Researcher: The target is the curli assembly and transport component CsgE from Flavobacterium: MRGIITDDTKTKMGKDFYDRYYYKYNDIGINADKIVTIGEEYSFARNTAITVSIDNEVIYEFLARPDDEFLDAVAEESVNATFTYLKEKEKERKYFTQY

The starting binder is a nanobody: EVQLLESGGGEVQPGGSLRLSCAASGFTLSTYVTSWYRQAPGKQREWVSTIFTIGSILYAESVKGRFTISRDNAKNTLYLQMSSLRAEDTAVYYCAAKDASEGPVNVNGLSDGAYWGQGTLVTVKP

Folding the sequences together gives this model.
Amino acid sequence: MRGIITDDTKTKMGKDFYDRYYYKYNDIGINADKIVTIGEEYSFARNTAITVSIDNEVIYEFLARPDDEFLDAVAEESVNATFTYLKEKEKERKYFTQY
Amino acid sequence: EVQLLESGGGEVQPGGSLRLSCAASGFTLSTYVTSWYRQAPGKQREWVSTIFTIGSILYAESVKGRFTISRDNAKNTLYLQMSSLRAEDTAVYYCAAKDASEGPVNVNGLSDGAYWGQGTLVTVKP
């Protein structure tokens, strides 16, 4: 329950990405005290951007595409990007804790 | 033809300031994800800052609070205002732009399909 992934999506496709991200995030067992937010925002023209944010910092963005293989690929890649980002933040905490 | 051209590099004392510019031609910069990267001698290229297509901005922890990324859409130019410069900021600075329709954008790299400038050298003297 803590380490919450917030669903701020607006469309069925955005919700589909959120569900895929949620499953993959929990599957690899990431346990962090950060809030992940899956967002959906209108980009230029008629395009919709889906974003992954950690504590209100966007770390991953893609233009929405109703393609199951694409959605699965970006869900996996974005969870990996989340893990990398959280590990970098953890290294910073360890440095400060050691001093 | 698509082109990114950096300028504004030079030598500066510690604690000094510089503003880098990246003029874009052949495309509209505001519809792209735009970033600054840097590469110090003997090191891997390091991400500095990004403006996403939705307008959100992210900085590397090493520059947060000291550097400001901005974009002037009328001039089709990306900027990096650097202040409180330190010796470790010495590097060749590159601007990069990626069409978000060409694939996802990860904060850790622009990877495939990005356009890159040729770089501008910033030297912070000890």
């Amino acid at each position: 329950m803590r380490g919450i992934i917030t669903d701020d999506t607006k469309t069925k496709m955005g919700k589909d990405f959120y569900d895929r991200y949620y499953y993959k995030y929990n599957d690899i067992g990431i346990n962090a005290d950060k809030i992940v937010t899956i967002g959906e925002e209108y980009s230029f023209a008629r395009n919709t951007a889906i974003t992954v944010s950690i504590d209100n910092e966007v770390i991953y963005e893609f233009l929405a595409r109703p393609d199951d293989e694409f959605l699965d690929a970006v869900a996996e890649e974005s969870v990996n990007a989340t893990f990398t980002y959280l590990k970098e933040k953890e290294k910073e905490r360890k440095y400060f804790t050691q001093y | 033809e698509v082109q990114l051209l950096e300028s504004g590099g030079g030598e500066v004392q510690p604690g000094g300031s510089l503003r880098l510019s990246c003029a874009a031609s052949g495309f509209t910069l505001s519809t792209y994800v735009t970033s600054w990267y840097r590469q110090a001698p003997g090191k891997q290229r390091e991400w500095v800052s990004t403006i996403f297509t939705i307008g959100s901005i992210l900085y590397a922890e090493s520059v947060k609070g000291r550097f400001t990324i901005s974009r002037d859409n009328a001039k089709n130019t990306l900027y990096l205002q650097m202040s409180s410069l330190r010796a470790e900021d010495t590097a060749v600075y590159y601007c990069a732009a990626k069409d978000a329709s060409e694939g996802p954008v990860n904060v850790n790299g622009l990877s495939d399909g990005a356009y890159w400038g040729q770089g501008t050298l910033v030297t912070v003297k000890p």

How does it sit?

Modeller: In CDR3, Val105 and Val107 make backbone hydrogen bonds with target Glu61 and Ile59, on a strand. CDR2 lays Phe52 against the same strand, and framework residues Glu61 and Lys64 form salt bridges with target Lys89 and Glu57. Numbering is sequential along each chain, not an antibody scheme.

All structures and binding changes here are computed predictions, not measurements. Each candidate carries binder mutations and is compared with the template, the best design so far.

Researcher: Binder Leu58 touches target Glu57 and Ile59, and binder Val105 pairs with the strand. What is expected of L58K with V105I?

Modeller: Binding is likely impaired. No reliable pose emerges, so contacts cannot explain the loss.

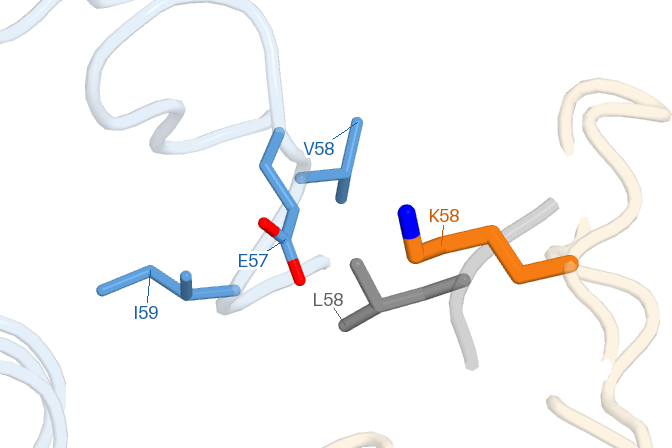
L58K is shown near target Glu57, Val58 and Ile59, with the old side chain gray, the new one orange and target residues blue. Only one of the repeated predictions is pictured each time, with dashes for its possible hydrogen bonds; some don't hold up in repeat predictions, and the text doesn't count them.

Researcher: Binder Ile54 rests against target Glu41. How does I54F, together with L58Y beside the strand, compare with the template?

Modeller: Its predicted affinity falls short, and its placement is uncertain. Two aromatic rings may crowd CDR2's contact surface.

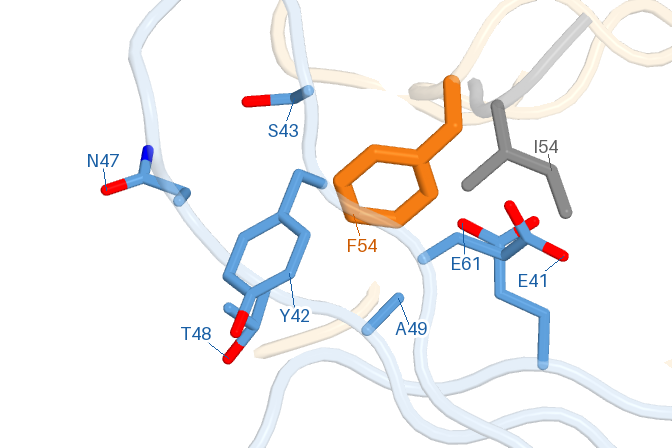
I54F is shown with target Glu41, Ser43, Ala49 and Glu61.

Researcher: Binder Ser56 lies against target Val58. What does S56I do to affinity when paired with I54K, beside target Glu41?

Modeller: The pair is predicted to reduce it. Lysine might seem to suit a nearby glutamate, but there is no dependable pose to show whether they meet.

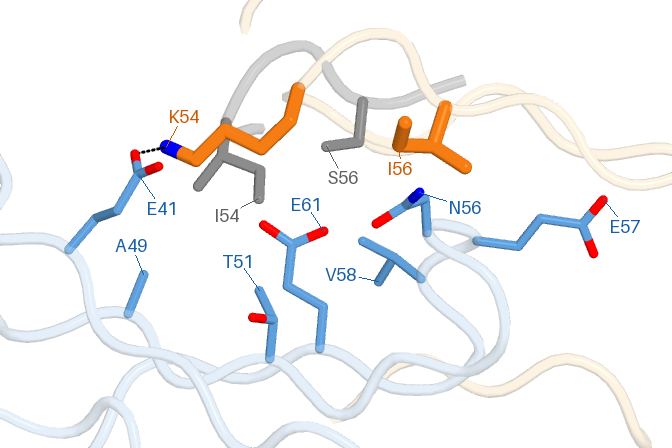
I54K and S56I are shown with target Glu41, Thr51, Val58 and Glu61.

Researcher: Binder Thr53 hydrogen-bonds to target Glu61, and binder Val107 leans on target Ile59. What is the impact of T53V with V107I?

Modeller: Modelled binding strength decreases, with no settled pose. Valine resembles threonine in shape but lacks its hydroxyl, which may cost a hydrogen bond.

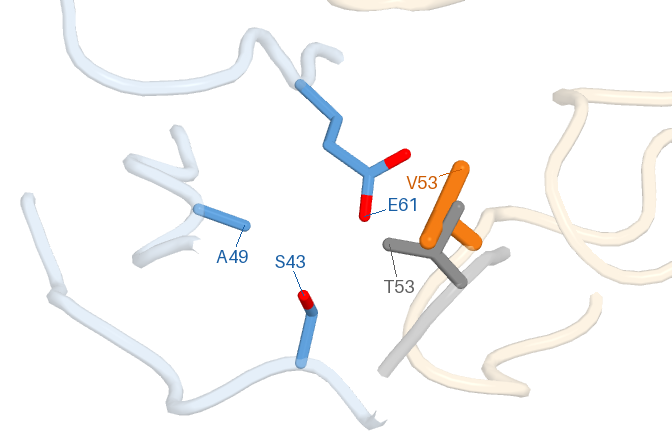
T53V is shown with target Ser43, Ala49 and Glu61.

Researcher: Thr31 in CDR1 only grazes target Phe44. Is binding up, down or flat after T31S?

Modeller: About flat, by prediction. Serine makes no consistent contact, and there was probably little to lose. The starting design remains the template.

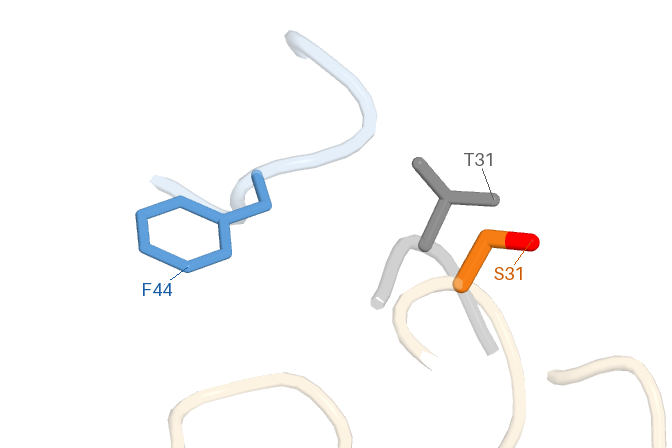
T31S is shown with target Phe44.

Researcher: Binder Leu58 and Val107 both touch target Ile59. Give the expected outcome of L58W with V107M.

Modeller: Binding is likely impaired. The binder cannot be placed reliably, so crowding by the larger side chains is only a possibility.

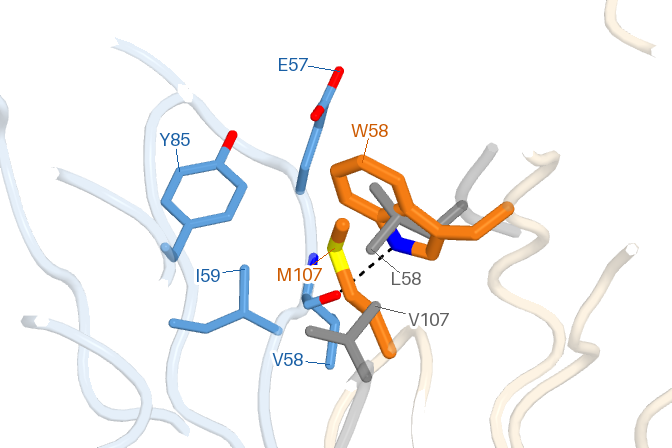
L58W and V107M are shown with target Glu57, Val58, Ile59 and Tyr85.

Researcher: At those same positions, how does L58S with V107Q compare?

Modeller: It outperforms the template in predicted affinity and replaces it. Binder Gln107 keeps the backbone pairing, hydrogen-bonds to target Glu57 and the target Val58 backbone, and reaches target Tyr85. Binder Ser58 touches target Glu57, and binder Pro104 gains target Phe62, though binder Lys64 loses its salt bridge. A small serine may let the loops settle closer, but neither mutation is isolated.

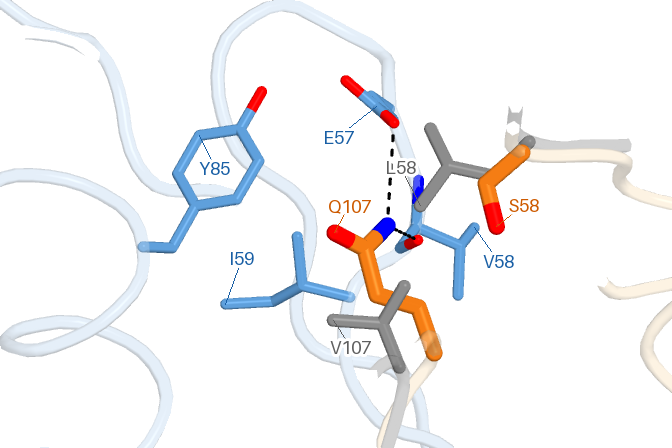
V107Q and L58S are shown with target Glu57, Val58, Ile59 and Tyr85.

Researcher: Ala100 in CDR3 contacts target Leu63. What does A100L do to affinity?

Modeller: It raises the predicted affinity and joins the template. Leucine spreads across target Glu61, Phe62 and Leu63, probably burying surface that alanine's methyl group could not reach.

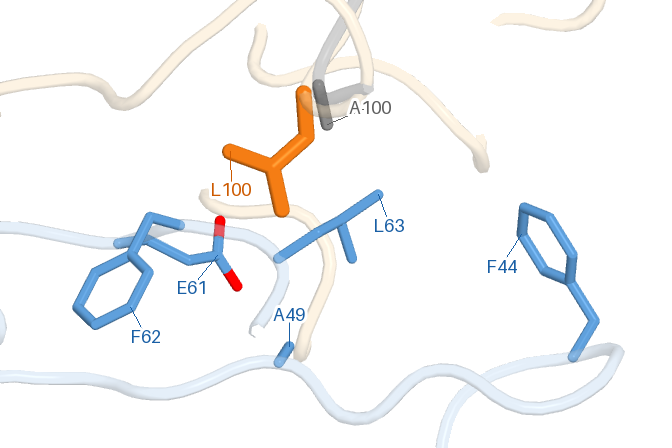
A100L is shown with target Phe44, Ala49, Glu61, Phe62 and Leu63.

Researcher: Binder Gln107 has those hydrogen bonds to the strand, while binder Asn108 has no lasting contact. Identify the impact of Q107V with N108L.

Modeller: Computed binding strength increases, and both are carried forward. Binder Val107 gives up glutamine's extra bonds but keeps the backbone pairing, and binder Leu108 meets Thr84 and Tyr85 on a target helix. Binder Thr53 gains a hydrogen bond to target Ser43 and contact with target Phe44, while binder Ser58 bonds to the target Val58 backbone. Hydrophobic contact with the helix plausibly outweighs the lost polar bonds, although the mutations' effects cannot be separated.

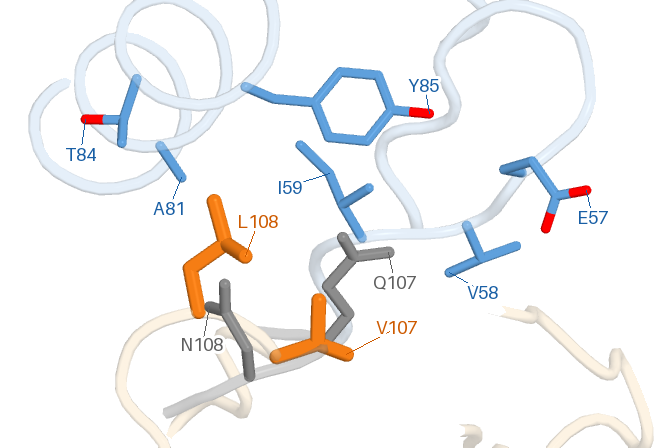
Q107V and N108L are shown with target Glu57, Ile59, Thr84 and Tyr85.

Researcher: Binder Ile54 now touches target Glu41 and Thr51, and binder Leu100 covers target Glu61 to Leu63. Up, down or flat after I54Y with L100K?

Modeller: Predicted binding is far down. Binder Tyr54 exchanges target Thr51 for Ala49. Binder Lys100 forms a salt bridge with target Glu61 but leaves target Phe62, and binder Thr53 loses its bond to target Ser43. The charge pair apparently cannot make up for the disturbed packing.

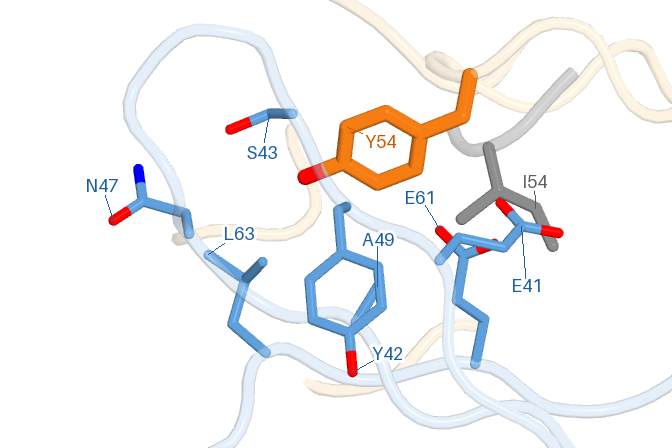
I54Y is shown with target Glu41, Ser43, Ala49 and Glu61.

Researcher: Binder Thr53 bonds to target Ser43 and Glu61. How does T53N compare when L100F also replaces the leucine on the strand?

Modeller: It falls far short in predicted affinity. Binder Phe100 retains leucine's contacts and adds target Ala49, but binder Asn53 keeps only a backbone hydrogen bond to target Glu61. Losing threonine's interactions seems the likelier cause, though the ring may contribute.

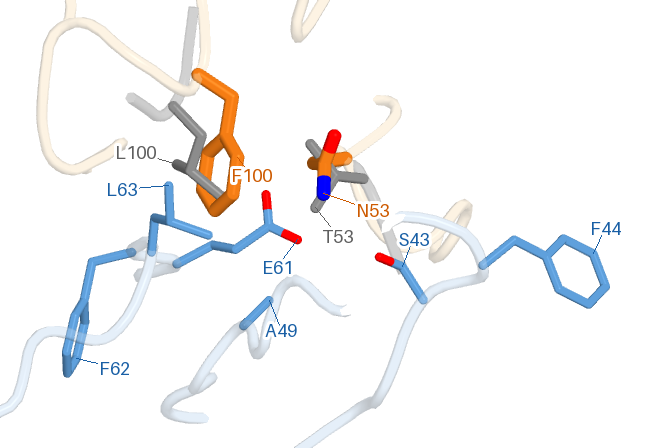
L100F and T53N are shown with target Ser43, Phe44, Ala49, Glu61 and Leu63.

Researcher: Binder Asn106 rests on target Tyr60, and binder Leu100 on the next three strand residues. What does L100R with N106I do to affinity?

Modeller: It is expected to reduce it greatly. A charge may suit leucine's site poorly, but without a trustworthy pose the cause stays open.

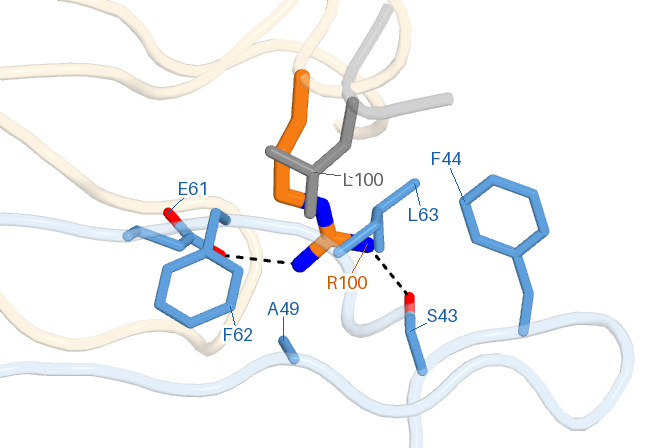
L100R is shown with target Phe44, Glu61, Phe62 and Leu63.

Researcher: Binder Ser58 bonds to the target Val58 backbone, and binder Ser101 just brushes target Leu63. What is the impact of S58Y with S101G?

Modeller: Modelled binding strength decreases sharply. Binder Tyr58 bonds to the target Asn56 backbone instead and lies against target Glu57 and Val58, while binder Gly101 stays peripheral. Binder Tyr59 loses its bond to target Glu57, and binder Thr53 leaves target Phe44. The ring may displace CDR2, and glycine may loosen CDR3.

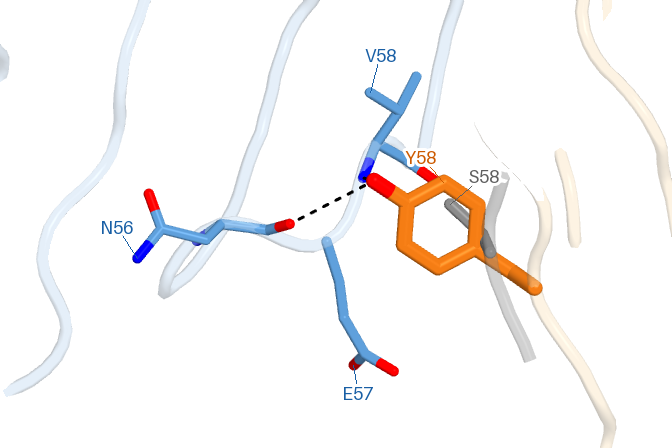
S58Y is shown with target Asn56, Glu57 and Val58.

Researcher: Binder Ile54 sits on target Glu41 and Thr51, and binder Tyr59 bonds through its backbone to target Glu57. Up, down or flat after I54G with Y59N?

Modeller: Down, as modelled. Binder Asn59 keeps that bond, and binder Gly54 and Ser56 hydrogen-bond to target Glu41. However, isoleucine's packing is gone and binder Phe52 leaves target Ile59, suggesting that polar bonds are a poor exchange here.

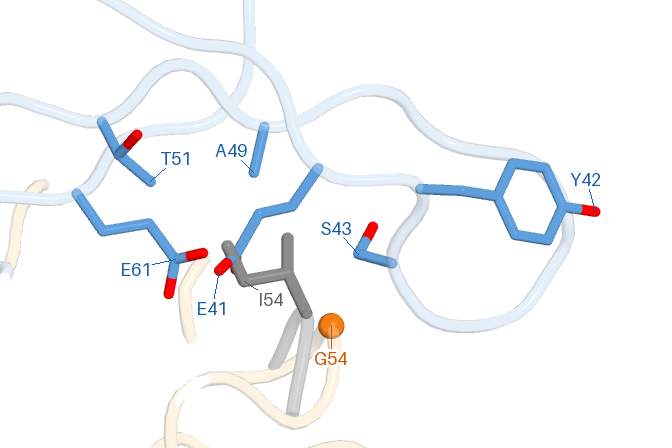
I54G is shown with target Glu41, Ala49, Thr51 and Glu61.

Researcher: Binder Ser58 and Val105 bond to the target backbone at Val58 and Glu61. What is expected of S58T with V105P?

Modeller: Binding is likely much impaired. Binder Thr58 keeps its bond. Binder Pro105 touches target Tyr60 and Phe62 but no longer pairs with the strand. Proline lacks an amide hydrogen and restricts backbone shape, which probably explains the loss.

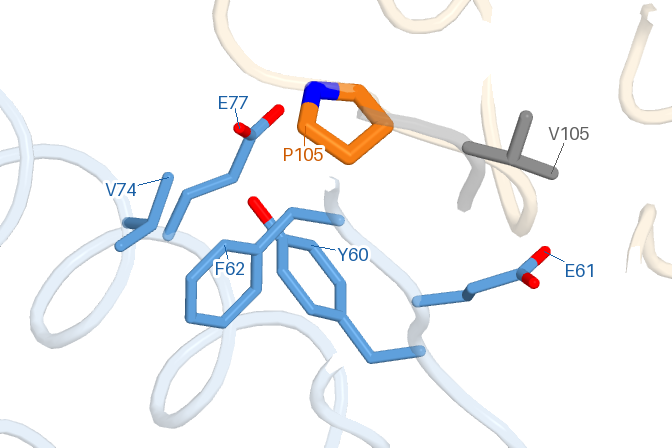
V105P is shown with target Tyr60, Glu61, Phe62 and Val74.

Researcher: With binder Thr53 now bonding to target Ser43 and Glu61, and binder Val107 on target Ile59, how does T53V with V107I compare on this template?

Modeller: Its predicted affinity falls far short. Binder Ile107 keeps valine's contacts and adds target Tyr85, whereas binder Val53 retains only its backbone bond, and binder Phe52 loses target Ile59. That points toward the missing hydroxyl without isolating it.

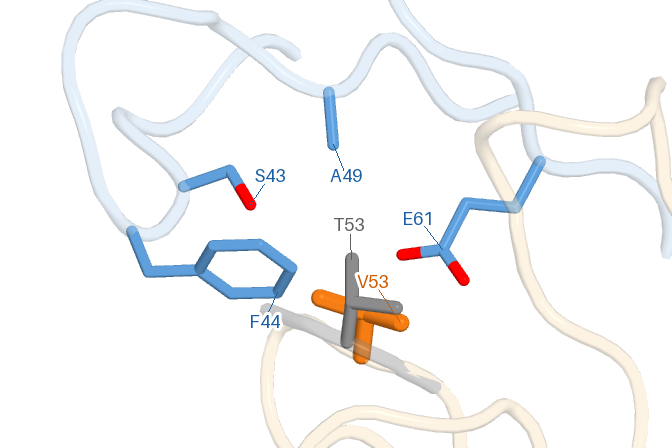
T53V is shown with target Ser43, Phe44, Ala49 and Glu61.

Researcher: Binder Phe52 spans target Val58, Ile59 and Glu61, and binder Leu108 covers target Thr84 and Tyr85. What does F52N with L108K do to affinity?

Modeller: It greatly reduces the computed affinity. Binder Asn52 keeps only target Glu61, and binder Lys108 only target Tyr85. CDR3 gains some contact elsewhere, but binder Thr53 loses target Ser43 and Phe44. Polar replacements probably cover these largely nonpolar patches poorly.

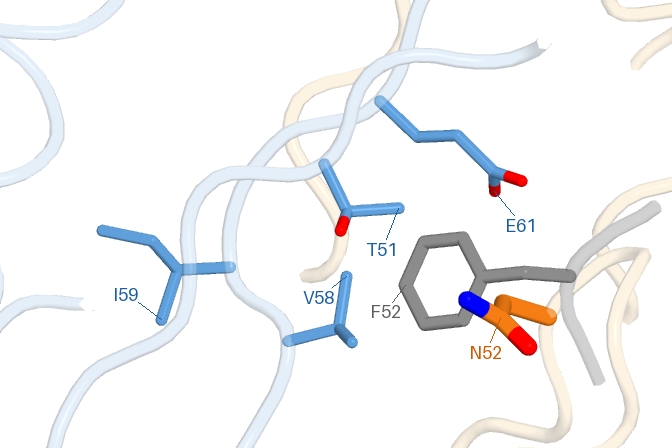
F52N is shown with target Thr51, Val58, Ile59 and Glu61.

Researcher: Which candidate is best overall?

Modeller: The one carrying L58S, A100L and N108L, with binder position 107 back at valine. It is predicted to bind far better than the start, with a confidently modelled interface: EVQLLESGGGEVQPGGSLRLSCAASGFTLSTYVTSWYRQAPGKQREWVSTIFTIGSISYAESVKGRFTISRDNAKNTLYLQMSSLRAEDTAVYYCAAKDLSEGPVNVLGLSDGAYWGQGTLVTVKP

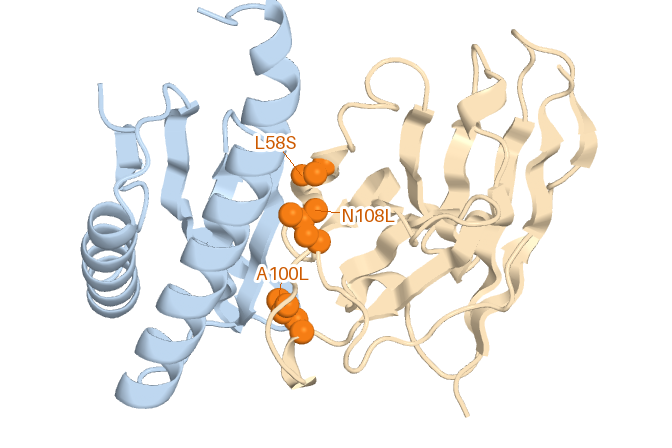
The whole final complex is shown with the target pale blue, the binder pale orange and side chains that differ from the start as orange spheres.

Researcher: What does this target want from a binder?

Modeller: The predictions favor backbone pairing with the target strand through binder Val105 and Val107, flanked by medium-sized hydrophobic side chains: binder Leu100 on the strand and binder Leu108 on the helix. In CDR2 they favor aromatic Phe52, the hydroxyl of Thr53, aliphatic Ile54 and a small hydrogen-bonding Ser58.

They disfavor candidates with proline at binder position 105, positive charge at 54, 100 or 108, large side chains at 58, or replacements at 52 to 54. Most of these preferences are inferred from paired mutations, and only the gain from A100L is shown on its own.